The surface this nanobody covers is a patch of helices and loops on its target, a nucleoside deaminase from Actinomycetota. It combines hydrophobic side chains, charged residues and glycines that leave the backbone exposed.

Target sequence: MLDELEPPMRRALELAWEAYRAGSFPVGSVITDPRGDIVVEGRNRAGEGEAPPGRMRNSAIAHAEVDALSQLPMGEYSQHTLYTSLEPCLLCRSAMVMTHIGTVHFLAADSLCEGLDRLPEINGHASRRHPTMAGPGHGVVAEFAGTLPMAVLLLFNRDGTTAAHYAQHAPSRVAAARRILDEDLWPPRRLSLEAAIDHLSPVLSG

Starting nanobody: EVQLVESGGGLVQAGGSLRLSCVASGITSSSYSMAWYRQPPGNERDWVATIMMGMTKYADSVKGRFTVSRDNAKNTLYLQMNSLEPEDTATYYCWDMPREIWGQGTLVTVSS

Computed backbone of the complex, before any changes:
Amino acid sequence: MLDELEPPMRRALELAWEAYRAGSFPVGSVITDPRGDIVVEGRNRAGEGEAPPGRMRNSAIAHAEVDALSQLPMGEYSQHTLYTSLEPCLLCRSAMVMTHIGTVHFLAADSLCEGLDRLPEINGHASRRHPTMAGPGHGVVAEFAGTLPMAVLLLFNRDGTTAAHYAQHAPSRVAAARRILDEDLWPPRRLSLEAAIDHLSPVLSG
Amino acid sequence: EVQLVESGGGLVQAGGSLRLSCVASGITSSSYSMAWYRQPPGNERDWVATIMMGMTKYADSVKGRFTVSRDNAKNTLYLQMNSLEPEDTATYYCWDMPREIWGQGTLVTVSS
Repeated sequence: MLDELEPPMRRALELAWEAYRAGSFPVGSVITDPRGDIVVEGRNRAGEGEAPPGRMRNSAIAHAEVDALSQLPMGEYSQHTLYTSLEPCLLCRSAMVMTHIGTVHFLAADSLCEGLDRLPEINGHASRRHPTMAGPGHGVVAEFAGTLPMAVLLLFNRDGTTAAHYAQHAPSRVAAARRILDEDLWPPRRLSLEAAIDHLSPVLSG
Repeated sequence: EVQLVESGGGLVQAGGSLRLSCVASGITSSSYSMAWYRQPPGNERDWVATIMMGMTKYADSVKGRFTVSRDNAKNTLYLQMNSLEPEDTATYYCWDMPREIWGQGTLVTVSS
């Protein structure tokens, strides 16, 4: 299952798992150069008090995509590709416009991102610089990538407007996320990513 | 080298209170995602409470009686335990989520 992912996307998902175990929101990202080599790695650090020098931490905007993009020196990156485990939000799409990253692959859809593909229709700067978007992926691995962030949200905010949105638009993913919290992976354990996906595969498939 | 040291355990009568501390040393920045666990005699280590991204969550068995808090300036995690019951007898451990390290534990004994 994991070996069916392109190596950069597999690494992005590994970084998402690392974020989850570290007590941050579980999203991971990598950027590849035109030859396909990973040149930077990023992950969410919202729940962490330390990070490598120059990186955001302990902040609602400490997103994986921004963590990766902010490592790129001044320049244009129209031939580079960003891989990320969850559909990019408005903050992260704005960072992509600023860097002119050429292509973005995302593994899991996020219904809160509805309408964001229309940014190039409503803003001229975005129209010129918005990346080509590719996603979501499919199958158990893609569902794991989307379910894990939802579990973190539901741990602390079961009754909020965001939780209500997901209950309306992704009810089966909400059910899977609740099972993560109630049965086996909370609190985060030292399982490998592969072991965690295998353990949850019945819930994510059915 | 980062180490976690729990303190504040001891013998207390049922209905009493204790405040546990977990101090992290060997670092200059706070760990913001941490948890308390406990291991009753002869049993497995059980989750008690978590503080993560500014939010707190408690196991049902301690909700309303235990409170977790942090002092970021002192890099210290606290567990205030009130209305203690004999079933709360355990060695209490703190867990640093990002570093994946345990403290050494502090024993709490609640007599009937």

Numbering is sequential along each chain, with no antibody scheme. Every structure and every effect on binding here is computed, not measured. Each design makes replacements in the binder and is compared with the current lead, initially the starting nanobody.

## Design 1: position 33

Q: Binder Ser33, in CDR1, rests on target Gly23 and hydrogen-bonds to the backbone of Gly23 and Gly47. Tell me plainly, does Ser33Val help or harm predicted binding?

A: It harms it greatly. The variant finds no reliable placement. Valine lacks the hydroxyl and adds bulk, which probably suits exposed backbone poorly.

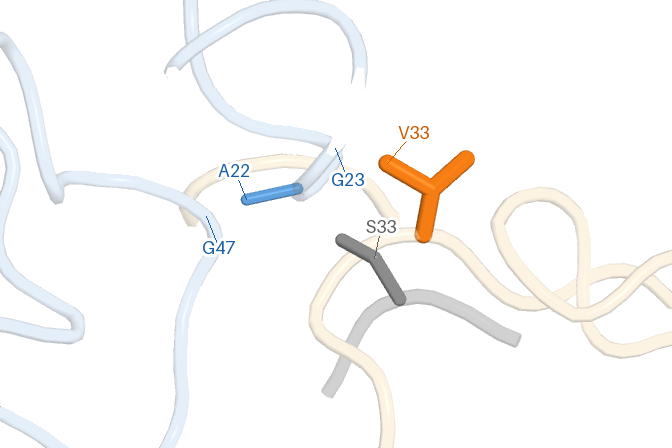
Ser33Val beside target Ala22, Gly23 and Gly47, with the old side chain gray, the new one orange and target residues blue. Dashes in these pictures mark polar contacts in a single prediction; the text follows the consensus of the predictions, so the two can differ.

## Design 2: position 98

Q: Binder Pro98, in CDR3, lies against target Ala22 and Glu48. How does Pro98Leu bind compared with the current lead?

A: About equally well, by prediction, so the lead stands. Leucine keeps only Glu48. Binder Met52 gains target Ser24 while binder Met97 loses target Pro188, and these changes may cancel.

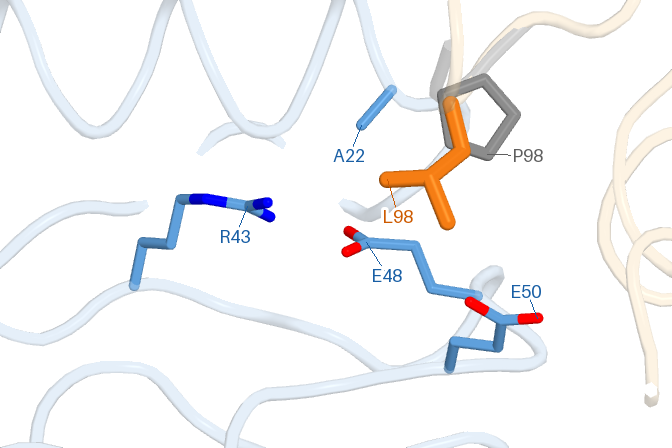
Pro98Leu near target Ala22, Glu48 and Glu50.

## Design 3: position 53

Q: Binder Met53, in CDR2, nestles against target Ser24, Ala46 and Gly47. Would Met53Ser compromise the hold?

A: Yes, the predicted hold is far weaker. No trustworthy complex emerges. Serine is probably too short to fill the space between these target loops.

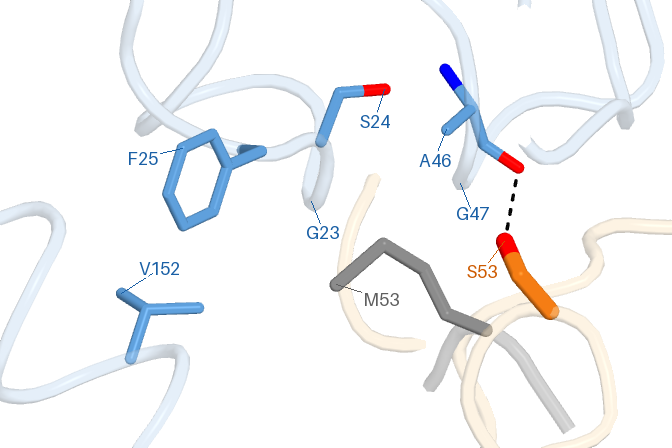
Met53Ser with target Ser24, Ala46 and Gly47.

## Design 4: positions 32 and 97

Q: Binder Tyr32, in CDR1, contacts target Gly49 and Asn58, hydrogen-bonding to the latter. Binder Met97, in CDR3, contacts target Ala22, Gly23 and Pro188. Do Tyr32Ile and Met97Leu together help or harm?

A: They help predicted binding, and this design becomes the current lead. Ile32 keeps both neighbors without the hydrogen bond, and Leu97 keeps Ala22 and Gly23. These losses do not explain a gain, and neither replacement can be credited alone.

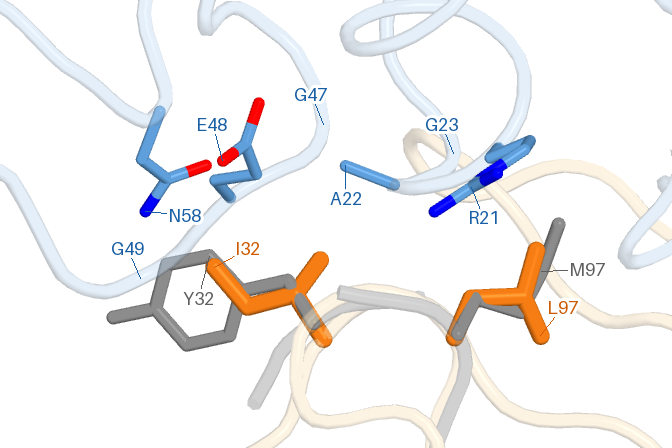
Tyr32Ile and Met97Leu with target Ala22, Gly23, Gly49 and Asn58.

## Design 5: position 98

Q: Binder Pro98 still meets target Ala22 and Glu48. How does Pro98Ile compare with the current lead?

A: It is predicted to bind much more weakly. The binder shifts, Ile98 meets target Ala22, Gly23 and Arg189, and binder Ser33 loses its hydrogen bonds to the target backbone. Since leucine was tolerated, isoleucine's branching close to the main chain may be the difficulty.

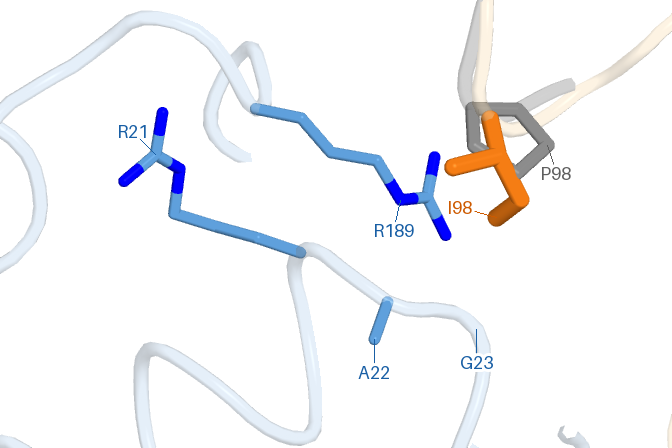
Pro98Ile near target Ala22, Gly23 and Arg189, with the old binder laid onto the new pose.

## Design 6: position 30

Q: Binder Ser30, in CDR1, only grazes target Gly49. Would Ser30Leu loosen the hold?

A: Yes, severely, in the model. Leu30 finds no lasting partner. Binder Ser29 loses its hydrogen bond to target Glu50, while binder Trp47 and Met53 lose target Trp186 and Ser24, respectively. A hydrophobic group at this exposed edge may unsettle the loop.

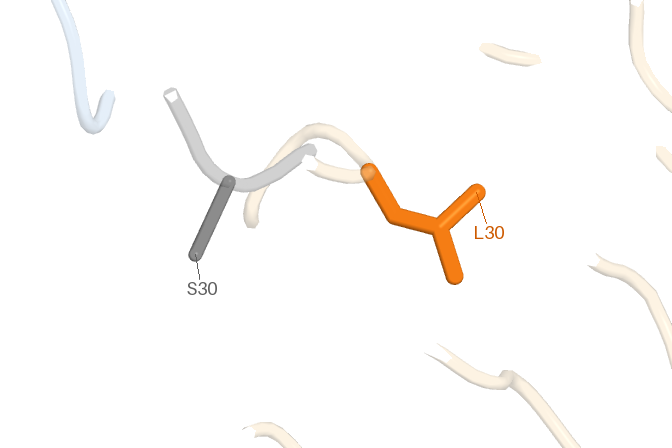
Ser30Leu, with the old binder laid onto the new pose and no target residue near enough to draw.

## Design 7: position 53

Q: In the current lead, binder Met53 touches target Ser24, Ala46, Gly47 and Phe156. Plainly, does Met53Asn help or harm?

A: It harms predicted binding badly. The placement becomes uncertain. Like serine, asparagine is shorter and more polar than methionine, and probably cannot reproduce its packing.

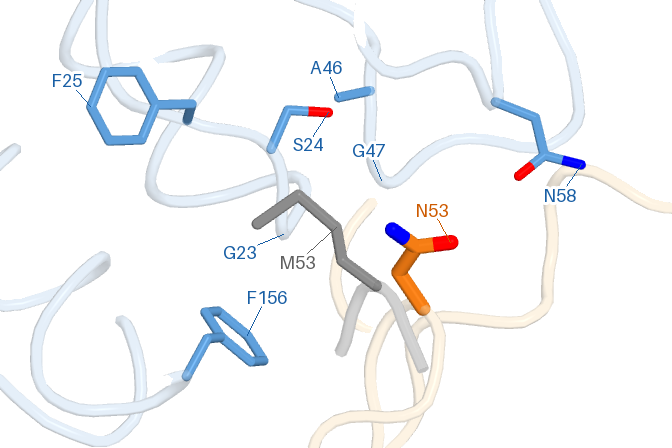
Met53Asn, laid onto the earlier pose, with target Ser24, Ala46, Gly47 and Phe156.

## Design 8: positions 52 and 97

Q: Binder Met52, in CDR2, sits among target Gly23, Val152, Phe156 and Trp186, and binder Leu97 covers target Ala22 and Gly23. How does Met52Tyr with Leu97His compare?

A: Its computed binding is far weaker than the lead's. No dependable arrangement appears. Both replacements put rigid, partly polar rings at closely packed sites, and either or both could be responsible.

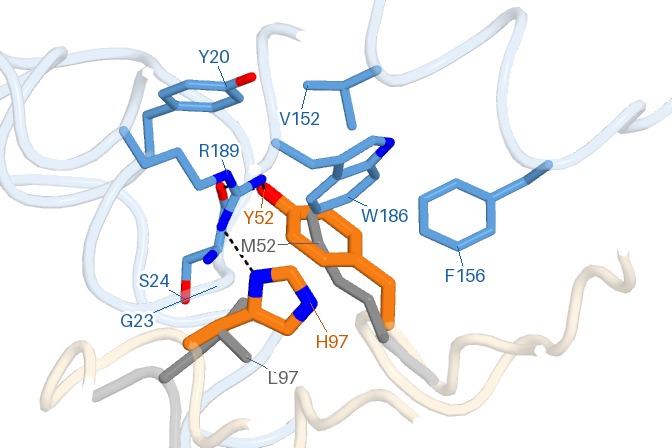
Met52Tyr and Leu97His with target Gly23, Val152, Phe156 and Trp186.

## Design 9: positions 30 and 57

Q: Binder Ser30 brushes target Gly49, and binder Lys57, in CDR2, lies along target Leu155, Leu181 and Trp186. Would Ser30Gln with Lys57Met compromise the hold?

A: Unlikely; the predicted hold is about the same, and the lead stays. Gln30 still skims Gly49, and Met57 keeps Leu155 and Trp186. Methionine may mimic lysine's hydrocarbon stem here, though opposing effects could be hidden in the pair.

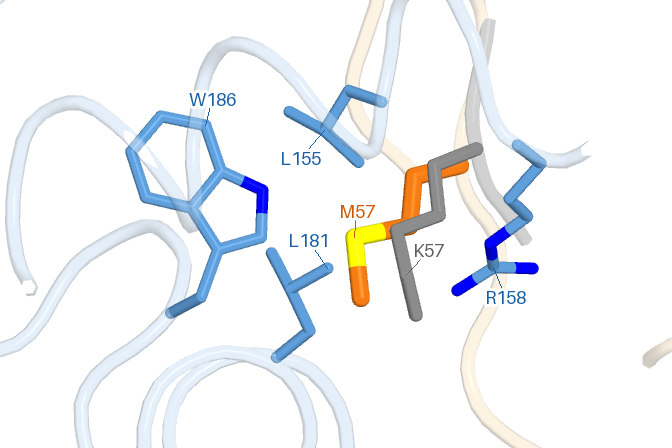
Lys57Met with target Leu155, Leu181 and Trp186.

## Design 10: position 29

Q: Binder Ser29, in CDR1, hydrogen-bonds to target Glu50. Does Ser29Lys help or harm?

A: It harms predicted binding. Despite the opposite charges, Lys29 hardly reaches Glu50, and binder Trp47 loses target Trp186. A long, mobile side chain seems a poor substitute for a short hydrogen-bond donor here.

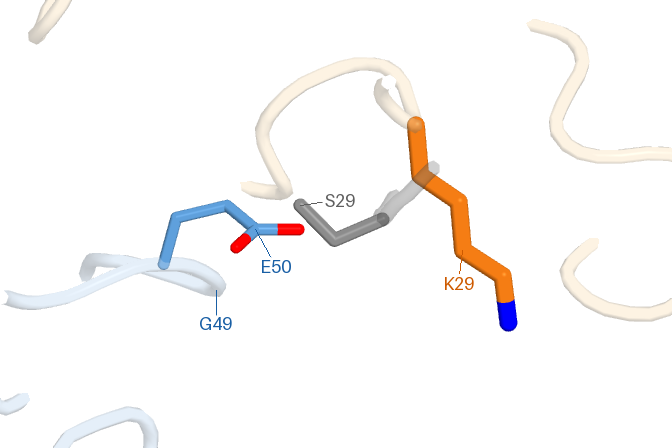
Ser29Lys near target Gly49 and Glu50.

## Design 11: position 29

Q: Take the same serine, bonded to target Glu50. How does Ser29Tyr bind relative to the current lead?

A: More weakly, the model says. Tyr29 leans on Glu50 without a hydrogen bond, and binder Trp47 loses target Pro187. As with lysine, the larger residue may fit this edge less well.

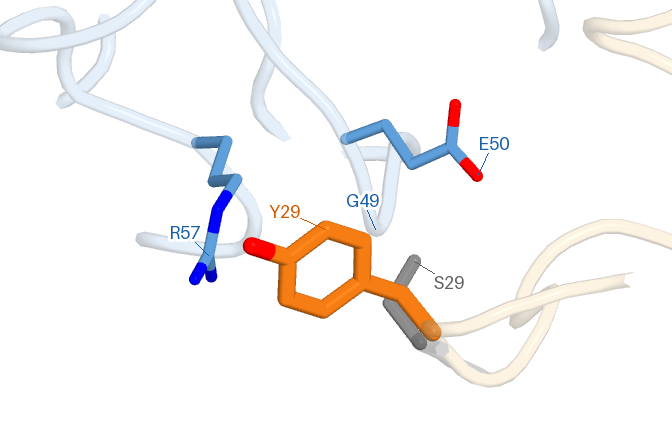
Ser29Tyr near target Gly49, Glu50 and Arg57.

## Design 12: position 100

Q: Binder Glu100, in CDR3, forms a salt bridge with target Arg21. Would Glu100Asp compromise the hold?

A: Yes, the expected loss is large. Asp100 keeps no stable contact, and binder Trp47 and Met53 also lose packing, although binder Trp95 gains target Arg189. Aspartate has the same charge but is one carbon shorter, so reach probably matters.

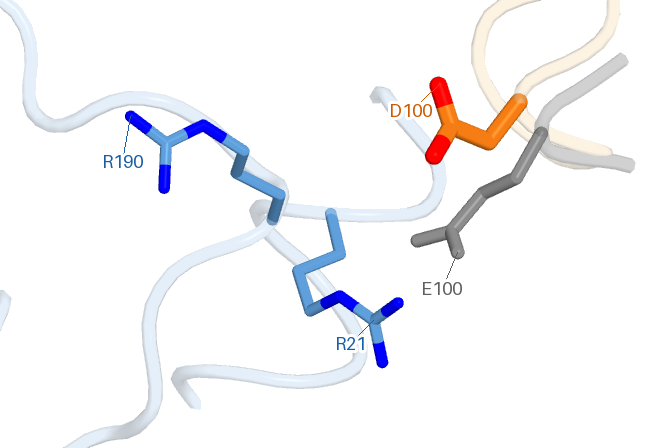
Glu100Asp with target Arg21 and Arg190.

## Design 13: positions 30 and 100

Q: Binder Ser30 just brushes target Gly49, while binder Glu100 pairs with target Arg21. Do Ser30Asn and Glu100Ala help or harm?

A: Together they harm predicted binding. Asn30 grazes target Gly49 and Glu50, Ala100 has no lasting partner, and binder Ile32 loses Gly49. The missing salt bridge is a plausible cause, but it is not isolated, and the contacts do not explain why aspartate costs more.

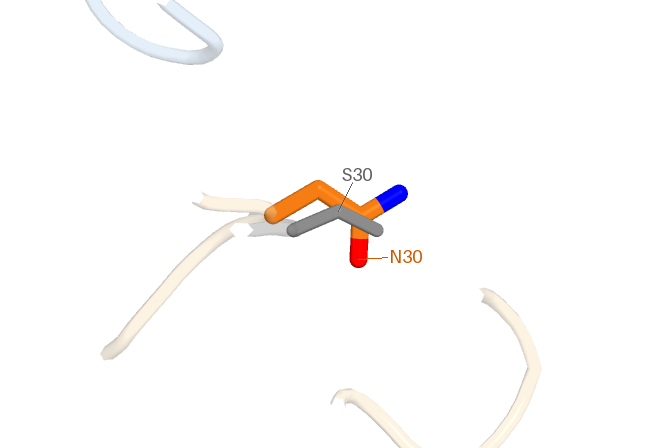
Ser30Asn, with no target residue close enough to draw.

## Design 14: position 53

Q: Return to binder Met53, among target Ser24, Ala46, Gly47 and Phe156. How does Met53Tyr compare with the current lead?

A: Its predicted binding is much weaker. The model cannot place it with confidence. With both smaller residues and a larger one faring poorly, this site seems to prefer methionine's slim, flexible, nonpolar chain.

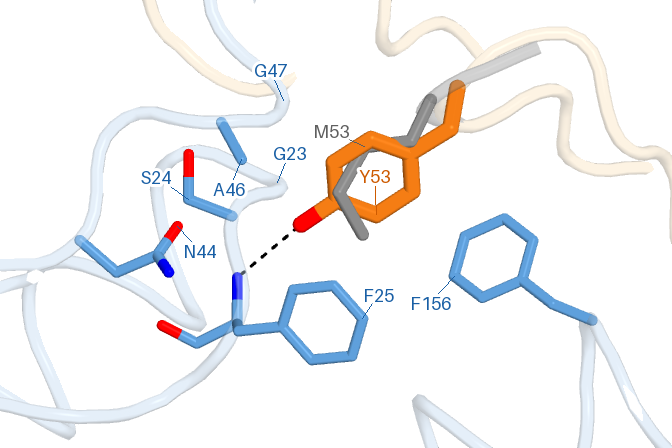
Met53Tyr with target Ser24, Ala46, Gly47 and Phe156.

## Design 15: position 32

Q: Binder Ile32 rests against target Gly49 and Asn58. Would Ile32Asn compromise the hold?

A: Unlikely; the predicted hold tightens, making this the current lead. Asn32 hydrogen-bonds to the backbone of Gly49. Binder Ser33 adds a main-chain hydrogen bond with target Gly47, and binder Met53 gains target Phe25.

Polar pairing with this loop apparently outweighs what is lost: binder Ser29's bond to target Glu50, and binder Trp47's packing against target Trp186 and Pro187. Those contacts are therefore dispensable in this setting.

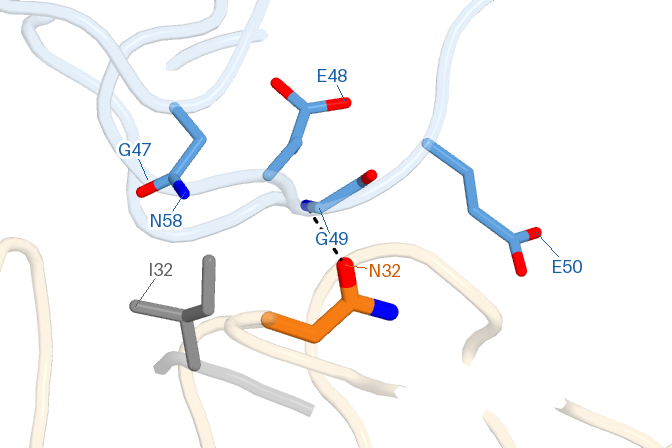
Ile32Asn with target Gly47, Gly49 and Asn58.

## Design 16: position 57

Q: Binder Lys57 now touches target Leu155 and forms a salt bridge with target Asp184. Does Lys57Met alone help or harm?

A: It harms predicted binding greatly. Met57 contacts target Leu155 and Trp186 but cannot pair with Asp184. Binder Ser29 gains a bond to target Gly49's backbone, and binder Met55 gains Leu155, without rescuing it.

The same replacement was tolerated alongside Ser30Gln, in a lead lacking that salt bridge. Giving up the bridge for packing alone may be the cost.

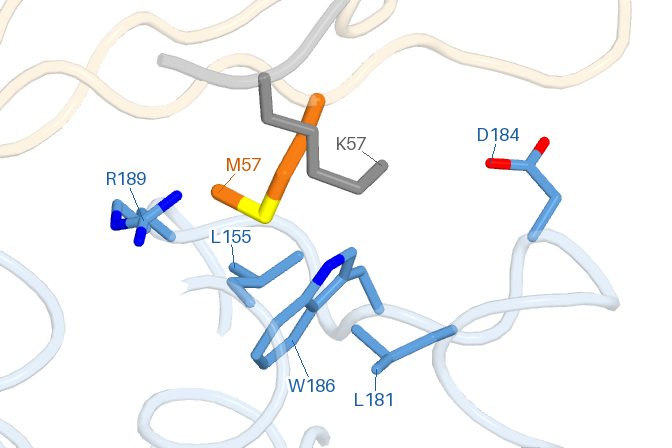
Lys57Met with target Leu155, Asp184 and Trp186.

## Design 17: position 57

Q: Start again from binder Lys57, against target Leu155 and paired with Asp184. How does Lys57Ser compare with the current lead?

A: It is predicted to bind more tightly and becomes the lead. Ser57 hydrogen-bonds to Leu155's backbone and touches both Leu155 and target Phe156. In the binder's framework, Trp47 gains Leu155, while Tyr37 bonds to target Pro187's backbone and meets Pro188.

Serine also gives up the salt bridge, so that loss alone cannot explain methionine's result. A small hydroxyl-bearing residue probably allows a closer fit that compensates.

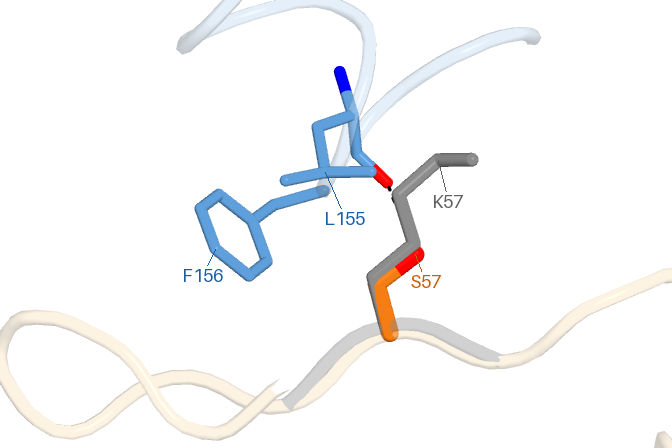
Lys57Ser with target Leu155 and Phe156, with the old binder laid onto the new pose.

## What the target wants

The best design overall carries Tyr32Asn, Lys57Ser and Met97Leu. Its interface is confidently modelled, and its predicted binding is far better than the starting nanobody's.

Final nanobody: EVQLVESGGGLVQAGGSLRLSCVASGITSSSNSMAWYRQPPGNERDWVATIMMGMTSYADSVKGRFTVSRDNAKNTLYLQMNSLEPEDTATYYCWDLPREIWGQGTLVTVSS

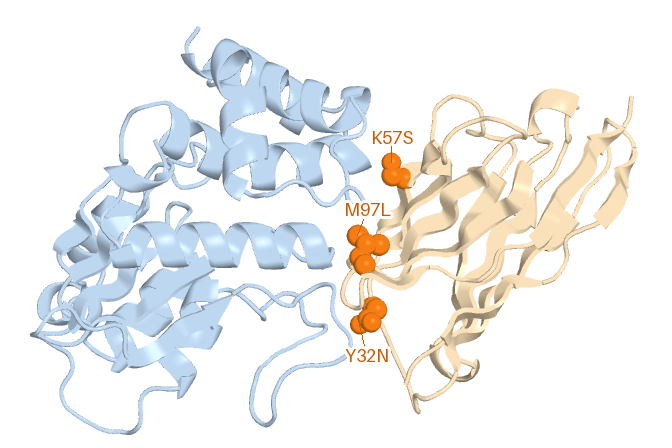
The whole final complex, with the target pale blue, the binder pale orange and the side chains that differ from the start as orange spheres.

The predictions favor small polar residues facing exposed target backbone: binder Asn32 at Gly49, Ser33 at Gly23 and Gly47, and Ser57 at Leu155. They favor methionine at binder position 53, against target Ser24, Phe25 and Ala46. Binder Met52 covers target Val152, Phe156 and Trp186, and binder Leu97 covers target Ala22 and Gly23, though neither position was tested alone.

Among the charges, they favor the full reach of binder Glu100 toward target Arg21 and Arg190. Binder Arg99 pairs with target Glu50 but was never varied.

The predictions disfavor valine at binder position 33, isoleucine at 98, leucine at 30, large residues at 29, shorter side chains at 100, and rings at 52 and 97 together. At 53 they disfavor both short polar residues and tyrosine, and at 57, methionine in the later lead.